# Fitting a minibinder to a bacterial thioredoxin-like protein

The binder covers a largely nonpolar surface, built from helices and loops and bordered by a few charged side chains, on a bacterial thioredoxin-like fold domain-containing protein. It is a 69-residue minibinder that meets this surface with two helices.

Target sequence: MKRTVEIFTAGCPFCEPVVELVQTVACNSCEVSTHNLADAVAGSEALRKAREYGVQALPAVAVNGVLLACCQSEGITRETLKQAGIGQAA

Starting binder: SAEDLATVLMIADSRRMVREKIAKAKRELAAAGGGGDDLKFLIRAHERLLRTIEQKLPRNVRIYRAHSQ

Predicted complex (target, then binder):
């Protein structure tokens, strides 16, 4: 069983706590990828995915291609990440 | 305190970086001549983040000033 977790970030220190939290909560079954929109250019895959997933604020987290509905920016917490299945215990 | 200063510096650095990204994207949008949906999206997302960052900065600056002075 594999869970794809994608983090969209502005590549700034303000976003880093969310990136660290996701990585801390993620289990061995999670494949975590970070999309740094600070380096993105028009036509990039990072921007394409962010638009496709409906990202409206940064940082944002998507699980298996689905943006966390409750939470972008300040709504991303240990609780909401666990509810999305990211921190599932063995 | 050293902790308050580090927090202010972290927030200020984040504001600078995000403002630079917005300015770059706006320059690219102005130069594009057409399309630009990707650039408009990038600008909107970063401007929303910038507002959140700026909300925290004035509060931290006030606390820092009162403590230091």
């Amino acid at each position: 069983m594999k869970r794809t977790v994608e983090i969209f970030t502005a590549g700034c220190p303000f976003c880093e706590p969310v990136v660290e939290l996701v990585q801390t909560v993620a289990c061995n079954s999670c494949e975590v990828s970070t999309h740094n929109l600070a380096d993105a250019v028009a036509g990039s895959e990072a921007l394409r995915k962010a638009r496709e997933y409906g990202v409206q604020a940064l940082p944002a987290v998507a699980v298996n291609g689905v943006l966390l509905a409750c939470c972008q920016s300040e709504g991303i917490t240990r609780e909401t990440l666990k509810q999305a299945g990211i921190g599932q215990a063995a | 305190s050293a902790e308050d200063l580090a927090t202010v510096l972290m927030i200020a650095d984040s504001r600078r970086m995000v403002r630079e990204k917005i300015a770059k994207a706006k320059r690219e949008l102005a130069a594009a001549g057409g399309g630009g949906d990707d650039l408009k999206f990038l600008i909107r997302a970063h401007e929303r983040l910038l507002r959140t960052i700026e909300q925290k900065l004035p509060r931290n600056v006030r606390i820092y000033r009162a403590h230091s002075q």

The binder's first helix lies across target Cys12, Pro13 and Phe14 and reaches Ala38. Its second helix runs from target Leu47 and Arg51, past Leu58, to Phe14 and Glu74. All structures and binding effects here come from computer prediction, not from laboratory measurement. Each mutant is compared with the parent sequence, meaning the best design up to that point.

## Around target Leu37 and Ala38

Problem. Binder Lys21, in the first helix, rests against target Ala38. Is the Lys21 to Thr mutant predicted to be a poorer binder than the parent sequence?

Solution. No, it is predicted to be a better binder, and the change is kept. Thr21 still touches Ala38, while binder His46 gains a contact with target Ala10. This nonpolar spot may prefer an uncharged neighbour to a flexible, charged lysine.

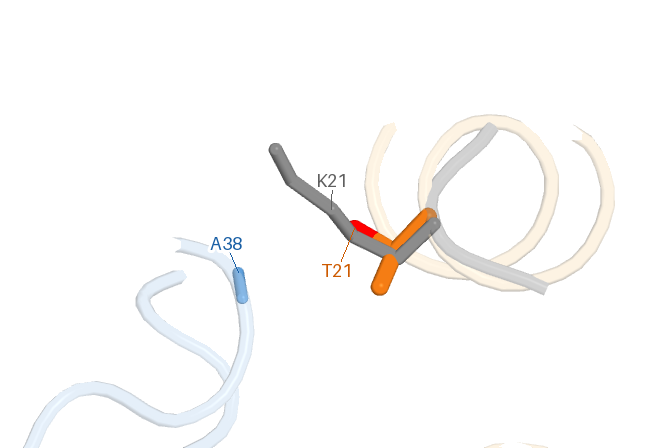
Binder Lys21 to Thr beside target Ala38, with the old side chain gray, the new one orange and the target blue. These views use one predicted model apiece and draw its polar contacts as dashes; the discussion ignores those that don't recur across predictions.

Problem. Binder His46, in the second helix, contacts target Ala10, Leu37 and Leu58. State whether His46 to Asn is favourable or unfavourable for predicted binding.

Solution. Neither; it looks neutral, and His46 stays. The smaller Asn46 only grazes Ala10 and Leu58, and binder Thr21 loses target Ala38. The contacts do not explain why this looser fit is tolerated.

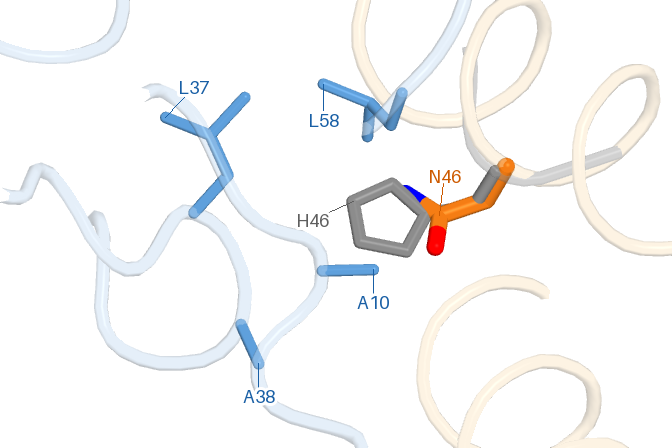
Binder His46 to Asn, with target Ala10, Leu37, Ala38 and Leu58.

## The target stretch from Leu47 to Ala57

Problem. Binder Arg48, midway along the second helix, lies against target Ala57. Sort Arg48 to Tyr into one of three bins: predicted stronger binder, weaker binder, or no change.

Solution. No change is predicted, so Arg48 remains. Tyr48 also meets Ala57, suggesting that a ring and the arginine chain cover this small residue equally well.

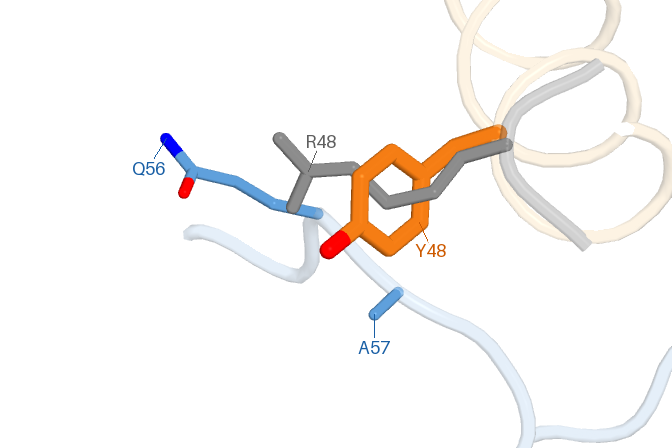
Binder Arg48 to Tyr, with target Gln56 and Ala57.

Problem. Binder Asp37, at the start of the second helix, only brushes target Arg51 in the parent sequence. Summarise the expected binding consequence of Asp37 to Pro.

Solution. Binding is expected to be unaltered, and Asp37 stays. Pro37 sits against Arg51. Proline is often tolerated in a helix's first turn, and the acidic group seems dispensable here.

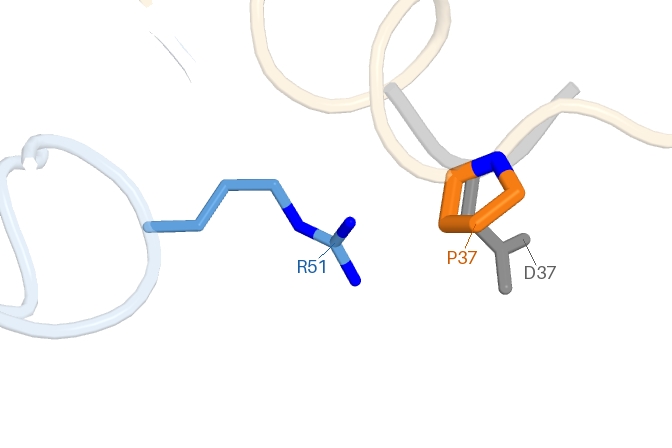
Binder Asp37 to Pro, with target Arg51.

Problem. Binder Phe41, in the second helix, nestles among target Leu47, Ala50, Arg51 and Val55. True or false: with Phe41 to Gln, predicted binding falls below that of the parent sequence.

Solution. True, it is predicted to bind far less well, and Phe41 is retained. The mutant cannot be placed reliably on the target, so its contacts are unknown. A polar amide is probably a poor substitute for the ring in this hydrophobic pocket.

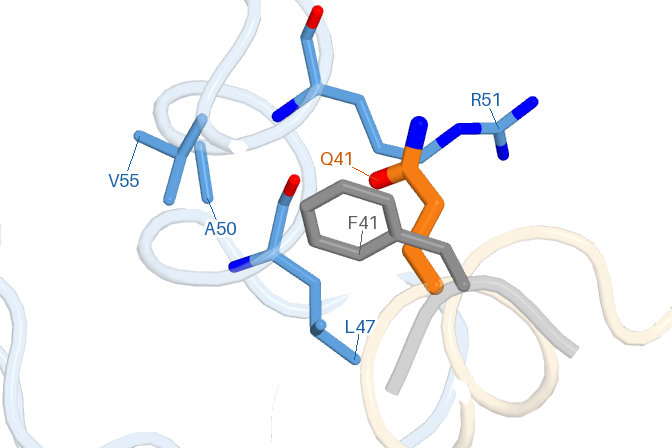
Binder Phe41 to Gln, laid onto the parent sequence's pose, with target Leu47, Ala50, Arg51 and Val55.

## Target Phe14 and its surroundings

Problem. Binder Ile53, in the second helix, touches target Phe14. Is the Ile53 to Val mutant predicted to be a poorer binder than the parent sequence?

Solution. No, it is modelled as an equivalent binder, and Ile53 stays. Valine is one carbon smaller but still reaches Phe14, which apparently suffices.

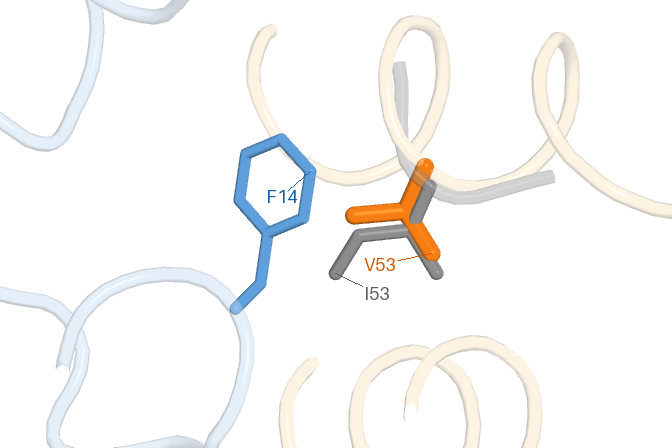
Binder Ile53 to Val, with target Phe14.

Problem. Binder Met10, in the first helix, leans on target Pro13. State whether Met10 to Leu is favourable or unfavourable for predicted binding.

Solution. Neither; it looks neutral, and Met10 remains. Leu10 keeps the Pro13 contact, so either nonpolar side chain seems able to cover the proline ring.

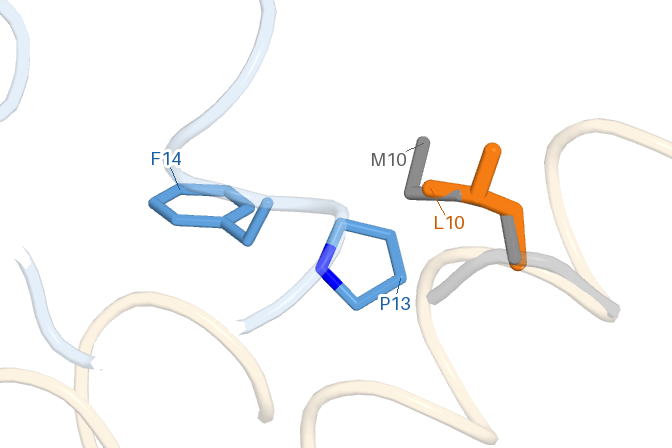
Binder Met10 to Leu, with target Pro13 and Phe14.

Problem. Binder Leu49, in the second helix, touches both target Phe14 and Leu58. Sort Leu49 to Trp by its predicted effect: stronger binder, weaker binder, or no change.

Solution. A weaker binder is predicted, and Leu49 stays. Trp49 keeps both partners and adds target Ala10, Cys12, Cys15 and Pro59. However, binder Ser14 and Thr52 lose their packing against target Phe14, and binder Arg48 loses target Ala57. The bulky indole probably wedges its neighbours away from the surface.

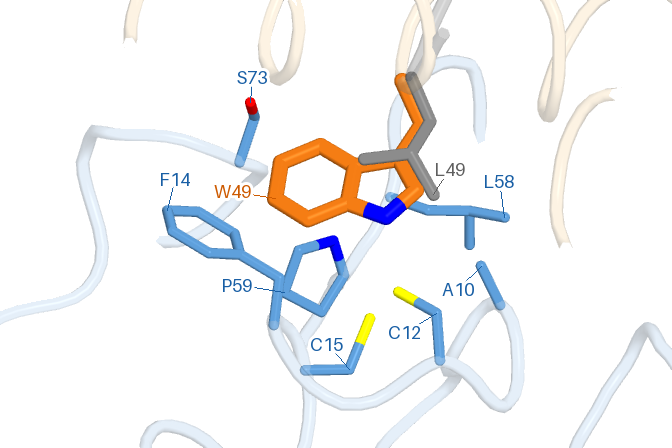
Binder Leu49 to Trp, with target residues including Cys12, Phe14, Cys15 and Leu58.

Problem. Binder Thr52, in the second helix, contacts target Phe14 and Glu74. Summarise the expected binding consequence of Thr52 to Glu.

Solution. Predicted binding is unaltered, so Thr52 remains. Glu52 gives up both contacts and merely skims target Ser73. The threonine's packing may therefore contribute little.

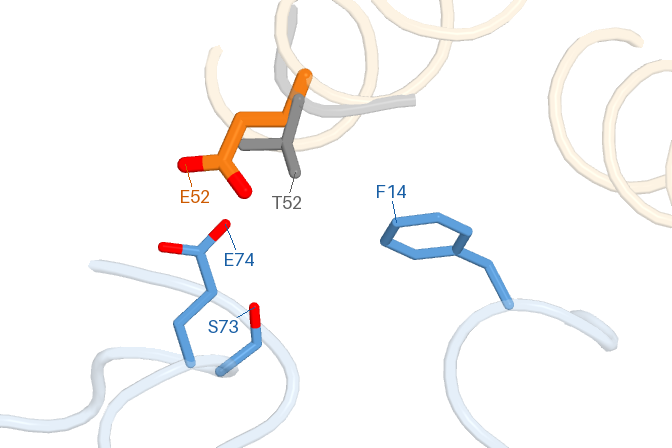
Binder Thr52 to Glu, with target Phe14, Ser73 and Glu74.

## From the Ala38 edge to the centre of the target site

Problem. Binder Ala25, in the first helix, has no consistent contact with the target. True or false: with Ala25 to Phe, predicted binding falls below that of the parent sequence.

Solution. False; it is now predicted to bind better, and Phe25 is carried forward. The ring reaches target Ala38, binder Lys24 forms a hydrogen bond to that residue's backbone, and binder Leu42 meets target Ala40. The larger side chain seems to extend the interface across a gap that alanine cannot span.

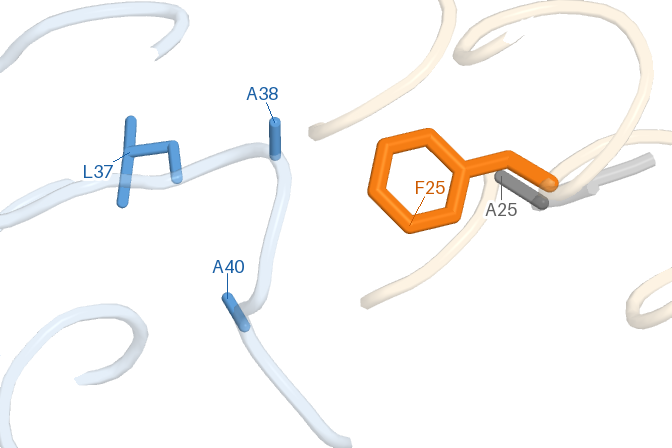
Binder Ala25 to Phe, with target Leu37, Ala38 and Ala40.

Problem. Binder Arg48 touches target Ala57, and binder Leu49 touches target Phe14 and Leu58. Is a mutant combining Arg48 to Tyr with Leu49 to Trp predicted to be a poorer binder than the new parent sequence?

Solution. Yes, it is predicted to be poorer, and neither change is kept. Tyr48 holds Ala57 and Trp49 adds target Cys12, while target Phe14 gains binder Met10 but loses binder Thr52. The earlier single mutants point to tryptophan's bulk as the likely cause.

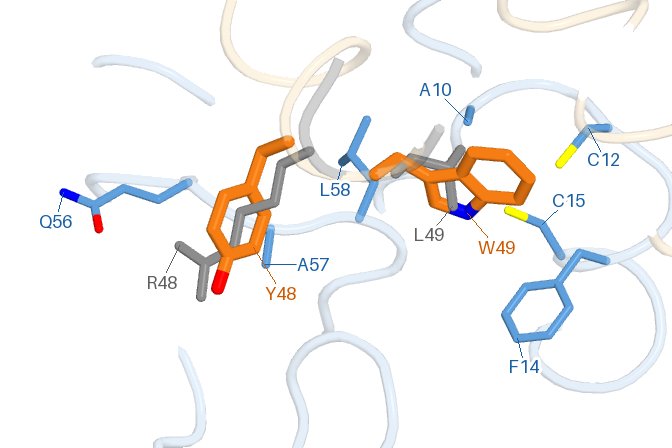
Binder Arg48 to Tyr and Leu49 to Trp, with target residues including Cys12, Phe14, Ala57 and Leu58.

Problem. Binder Ile53 still contacts target Phe14 now that the parent sequence carries Phe25. State whether Ile53 to Val is favourable or unfavourable for predicted binding in this setting.

Solution. Neither; it again looks neutral, and Ile53 stays. Val53 preserves the contact, so the extra carbon appears unimportant in both backgrounds.

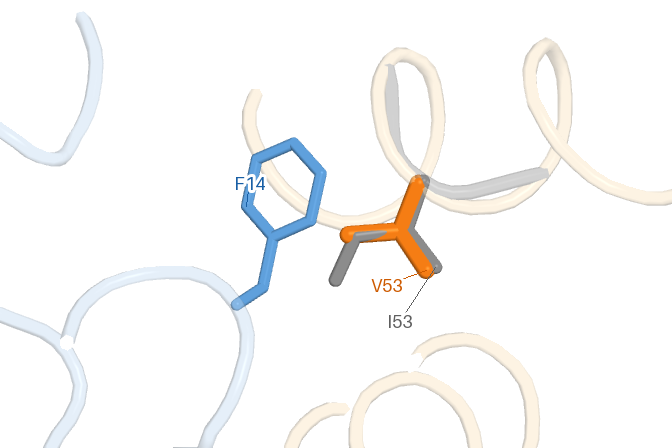
Binder Ile53 to Val, beside target Phe14.

## The pocket between target Leu47 and Val55

Problem. Binder Phe41 occupies the pocket formed by target Leu47, Ala50, Arg51 and Val55. Sort Phe41 to Tyr by its predicted effect: stronger binder, weaker binder, or no change.

Solution. No change is predicted, and Phe41 remains. Tyr41 keeps the same packing and adds hydrogen bonds to the backbones of Ala50 and Val55. These may only repay the cost of stripping water from the hydroxyl.

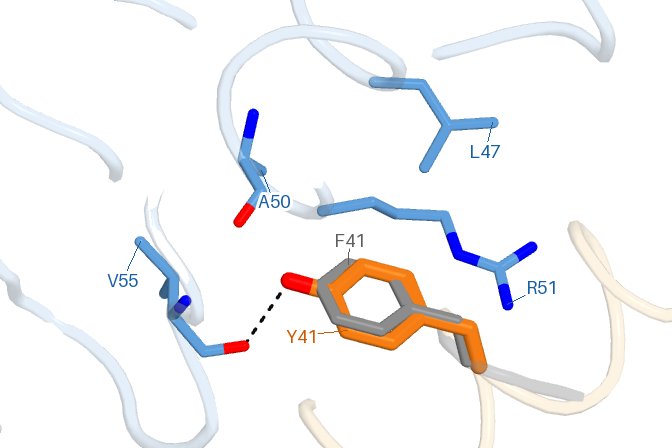
Binder Phe41 to Tyr, with target Leu47, Ala50, Arg51 and Val55.

Problem. With binder Phe41 still in that pocket, summarise the expected binding consequence of Phe41 to Met.

Solution. Computed binding is unaltered, and Phe41 stays. Met41 touches only target Ala50 and Arg51. Binder Asp38 loses target Ala42 and its hydrogen bond to the target Gly43 backbone, and binder Leu42 loses target Ala40. Since Phe, Tyr and Met serve where Gln does not, hydrophobic bulk probably matters more than aromaticity.

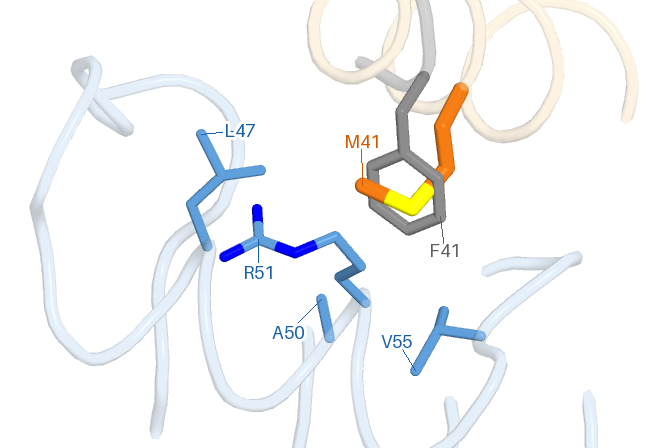
Binder Phe41 to Met, with target Leu47, Ala50, Arg51 and Val55.

## The binder's first helix and the rim of the site

Problem. Binder Leu49 and Ile53 meet target Phe14, whereas binder Ile11, in the first helix, makes no lasting target contact. True or false: with Ile11 to Leu, predicted binding falls below that of the parent sequence.

Solution. False; it is predicted to bind better, and Leu11 is adopted. Both Leu11 and binder Met10 now touch target Phe14. Leucine matches isoleucine in size but branches farther from the backbone, which may help it reach the ring.

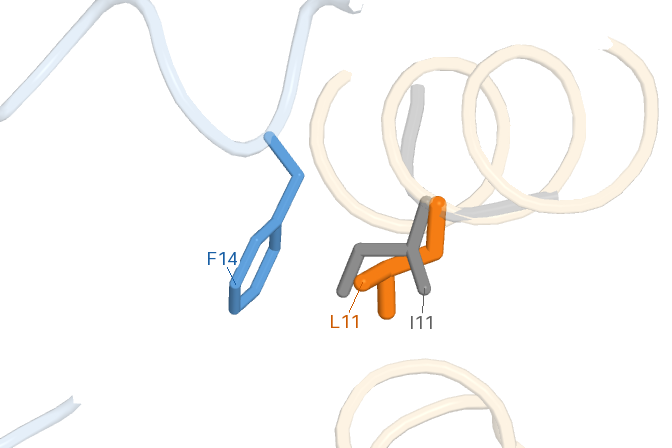
Binder Ile11 to Leu, with target Phe14.

Problem. In the first helix, binder Ser14 fits against target Cys12 and Phe14 and hydrogen-bonds to the Phe14 backbone. Binder Lys24 bonds to the backbone of target Ala38. Is the mutant with Ser14 to Gln and Lys24 to Tyr predicted to be a poorer binder than the parent sequence?

Solution. Yes, a far poorer binder is predicted, and both changes are dropped. Gln14 touches target Pro13 and Phe14, Tyr24 finds no stable partner, and both hydrogen bonds disappear. Binder Met10 also loses Pro13 and Phe14. Lost bonds and crowding by glutamine are plausible causes, but neither change is tested alone.

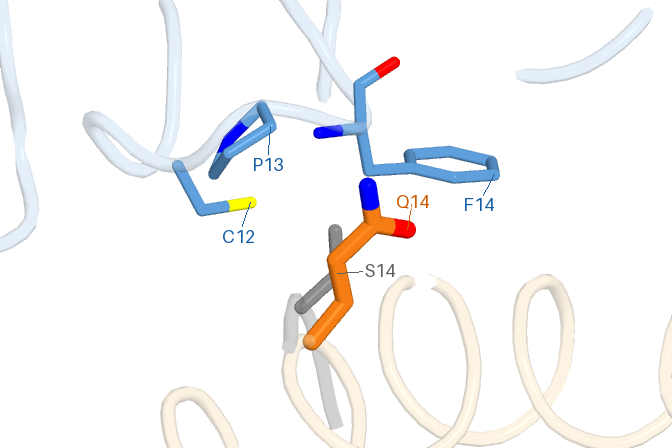
Binder Ser14 to Gln, with target Cys12, Pro13 and Phe14.

Problem. Binder Asp13, in the first helix, scarcely reaches target Pro13, and binder Gln55, in the second, has no regular target partner. State whether Asp13 to Glu together with Gln55 to Arg is favourable or unfavourable for predicted binding.

Solution. Favourable in the prediction, and both changes are kept. Glu13 settles against Pro13, and Arg55 forms a salt bridge with target Glu74. Longer reach and charge pairing could each help, but their shares cannot be separated.

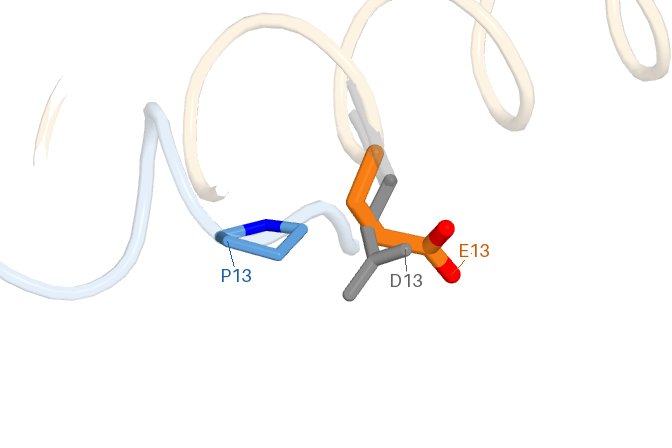
Binder Asp13 to Glu, with target Pro13.

Problem. Binder Thr21 lies against target Ala38. Sort Thr21 to Tyr by its predicted effect: stronger binder, weaker binder, or no change.

Solution. No change is predicted, so Thr21 stays. Tyr21 touches target Gly11 and Ala38 and hydrogen-bonds to the Gly11 backbone, while binder His46 bonds to the backbone of target Ala10. Binder Phe25, Leu42 and His46 lose target Ala38, Ala40 and Leu37, respectively, so gains and losses may cancel.

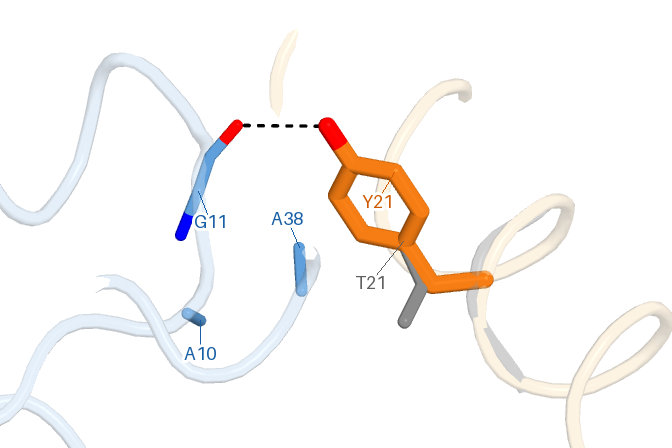
Binder Thr21 to Tyr, with target Ala10, Gly11 and Ala38.

## The whole interface

The best design carries Ile11 to Leu, Asp13 to Glu, Lys21 to Thr, Ala25 to Phe and Gln55 to Arg. It is predicted to bind far better than the starting binder, and its interface is modelled with confidence.

Final binder: SAEDLATVLMLAESRRMVRETIAKFKRELAAAGGGGDDLKFLIRAHERLLRTIERKLPRNVRIYRAHSQ

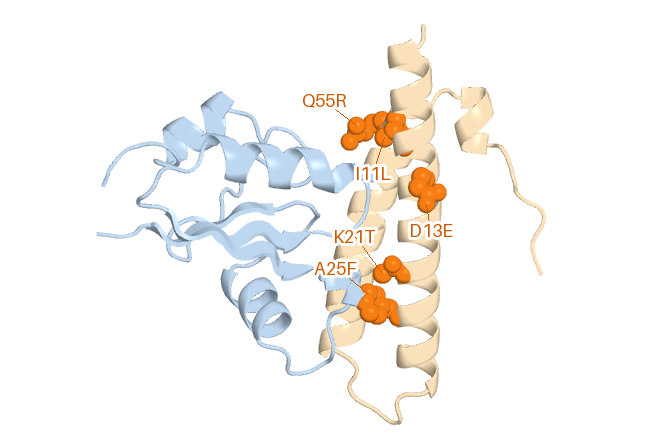
The final complex, with the target pale blue, the binder pale orange and side chains that differ from the start as orange spheres.

The predictions favour a binder that covers two hydrophobic areas. The pocket between target Leu47 and Val55 takes Phe, Tyr or Met at binder position 41. Target Phe14 is best surrounded by moderately sized nonpolar side chains: Leu at binder positions 11 and 49, and Ile or Val at 53.

Near target Ala38, they favour an uncharged Thr or Tyr over Lys at binder position 21, and Phe over Ala at 25. Binder Ser14 and Lys24, which bond to the target backbone, are supported as a pair, as are binder Glu13 and Arg55, facing target Pro13 and Glu74. Binder positions 10, 37, 46, 48 and 52 tolerate the single changes tried.

The predictions argue against Gln at binder position 41, Trp at 49, and Gln14 combined with Tyr24. An added contact appears most useful when it leaves the neighbouring contacts intact.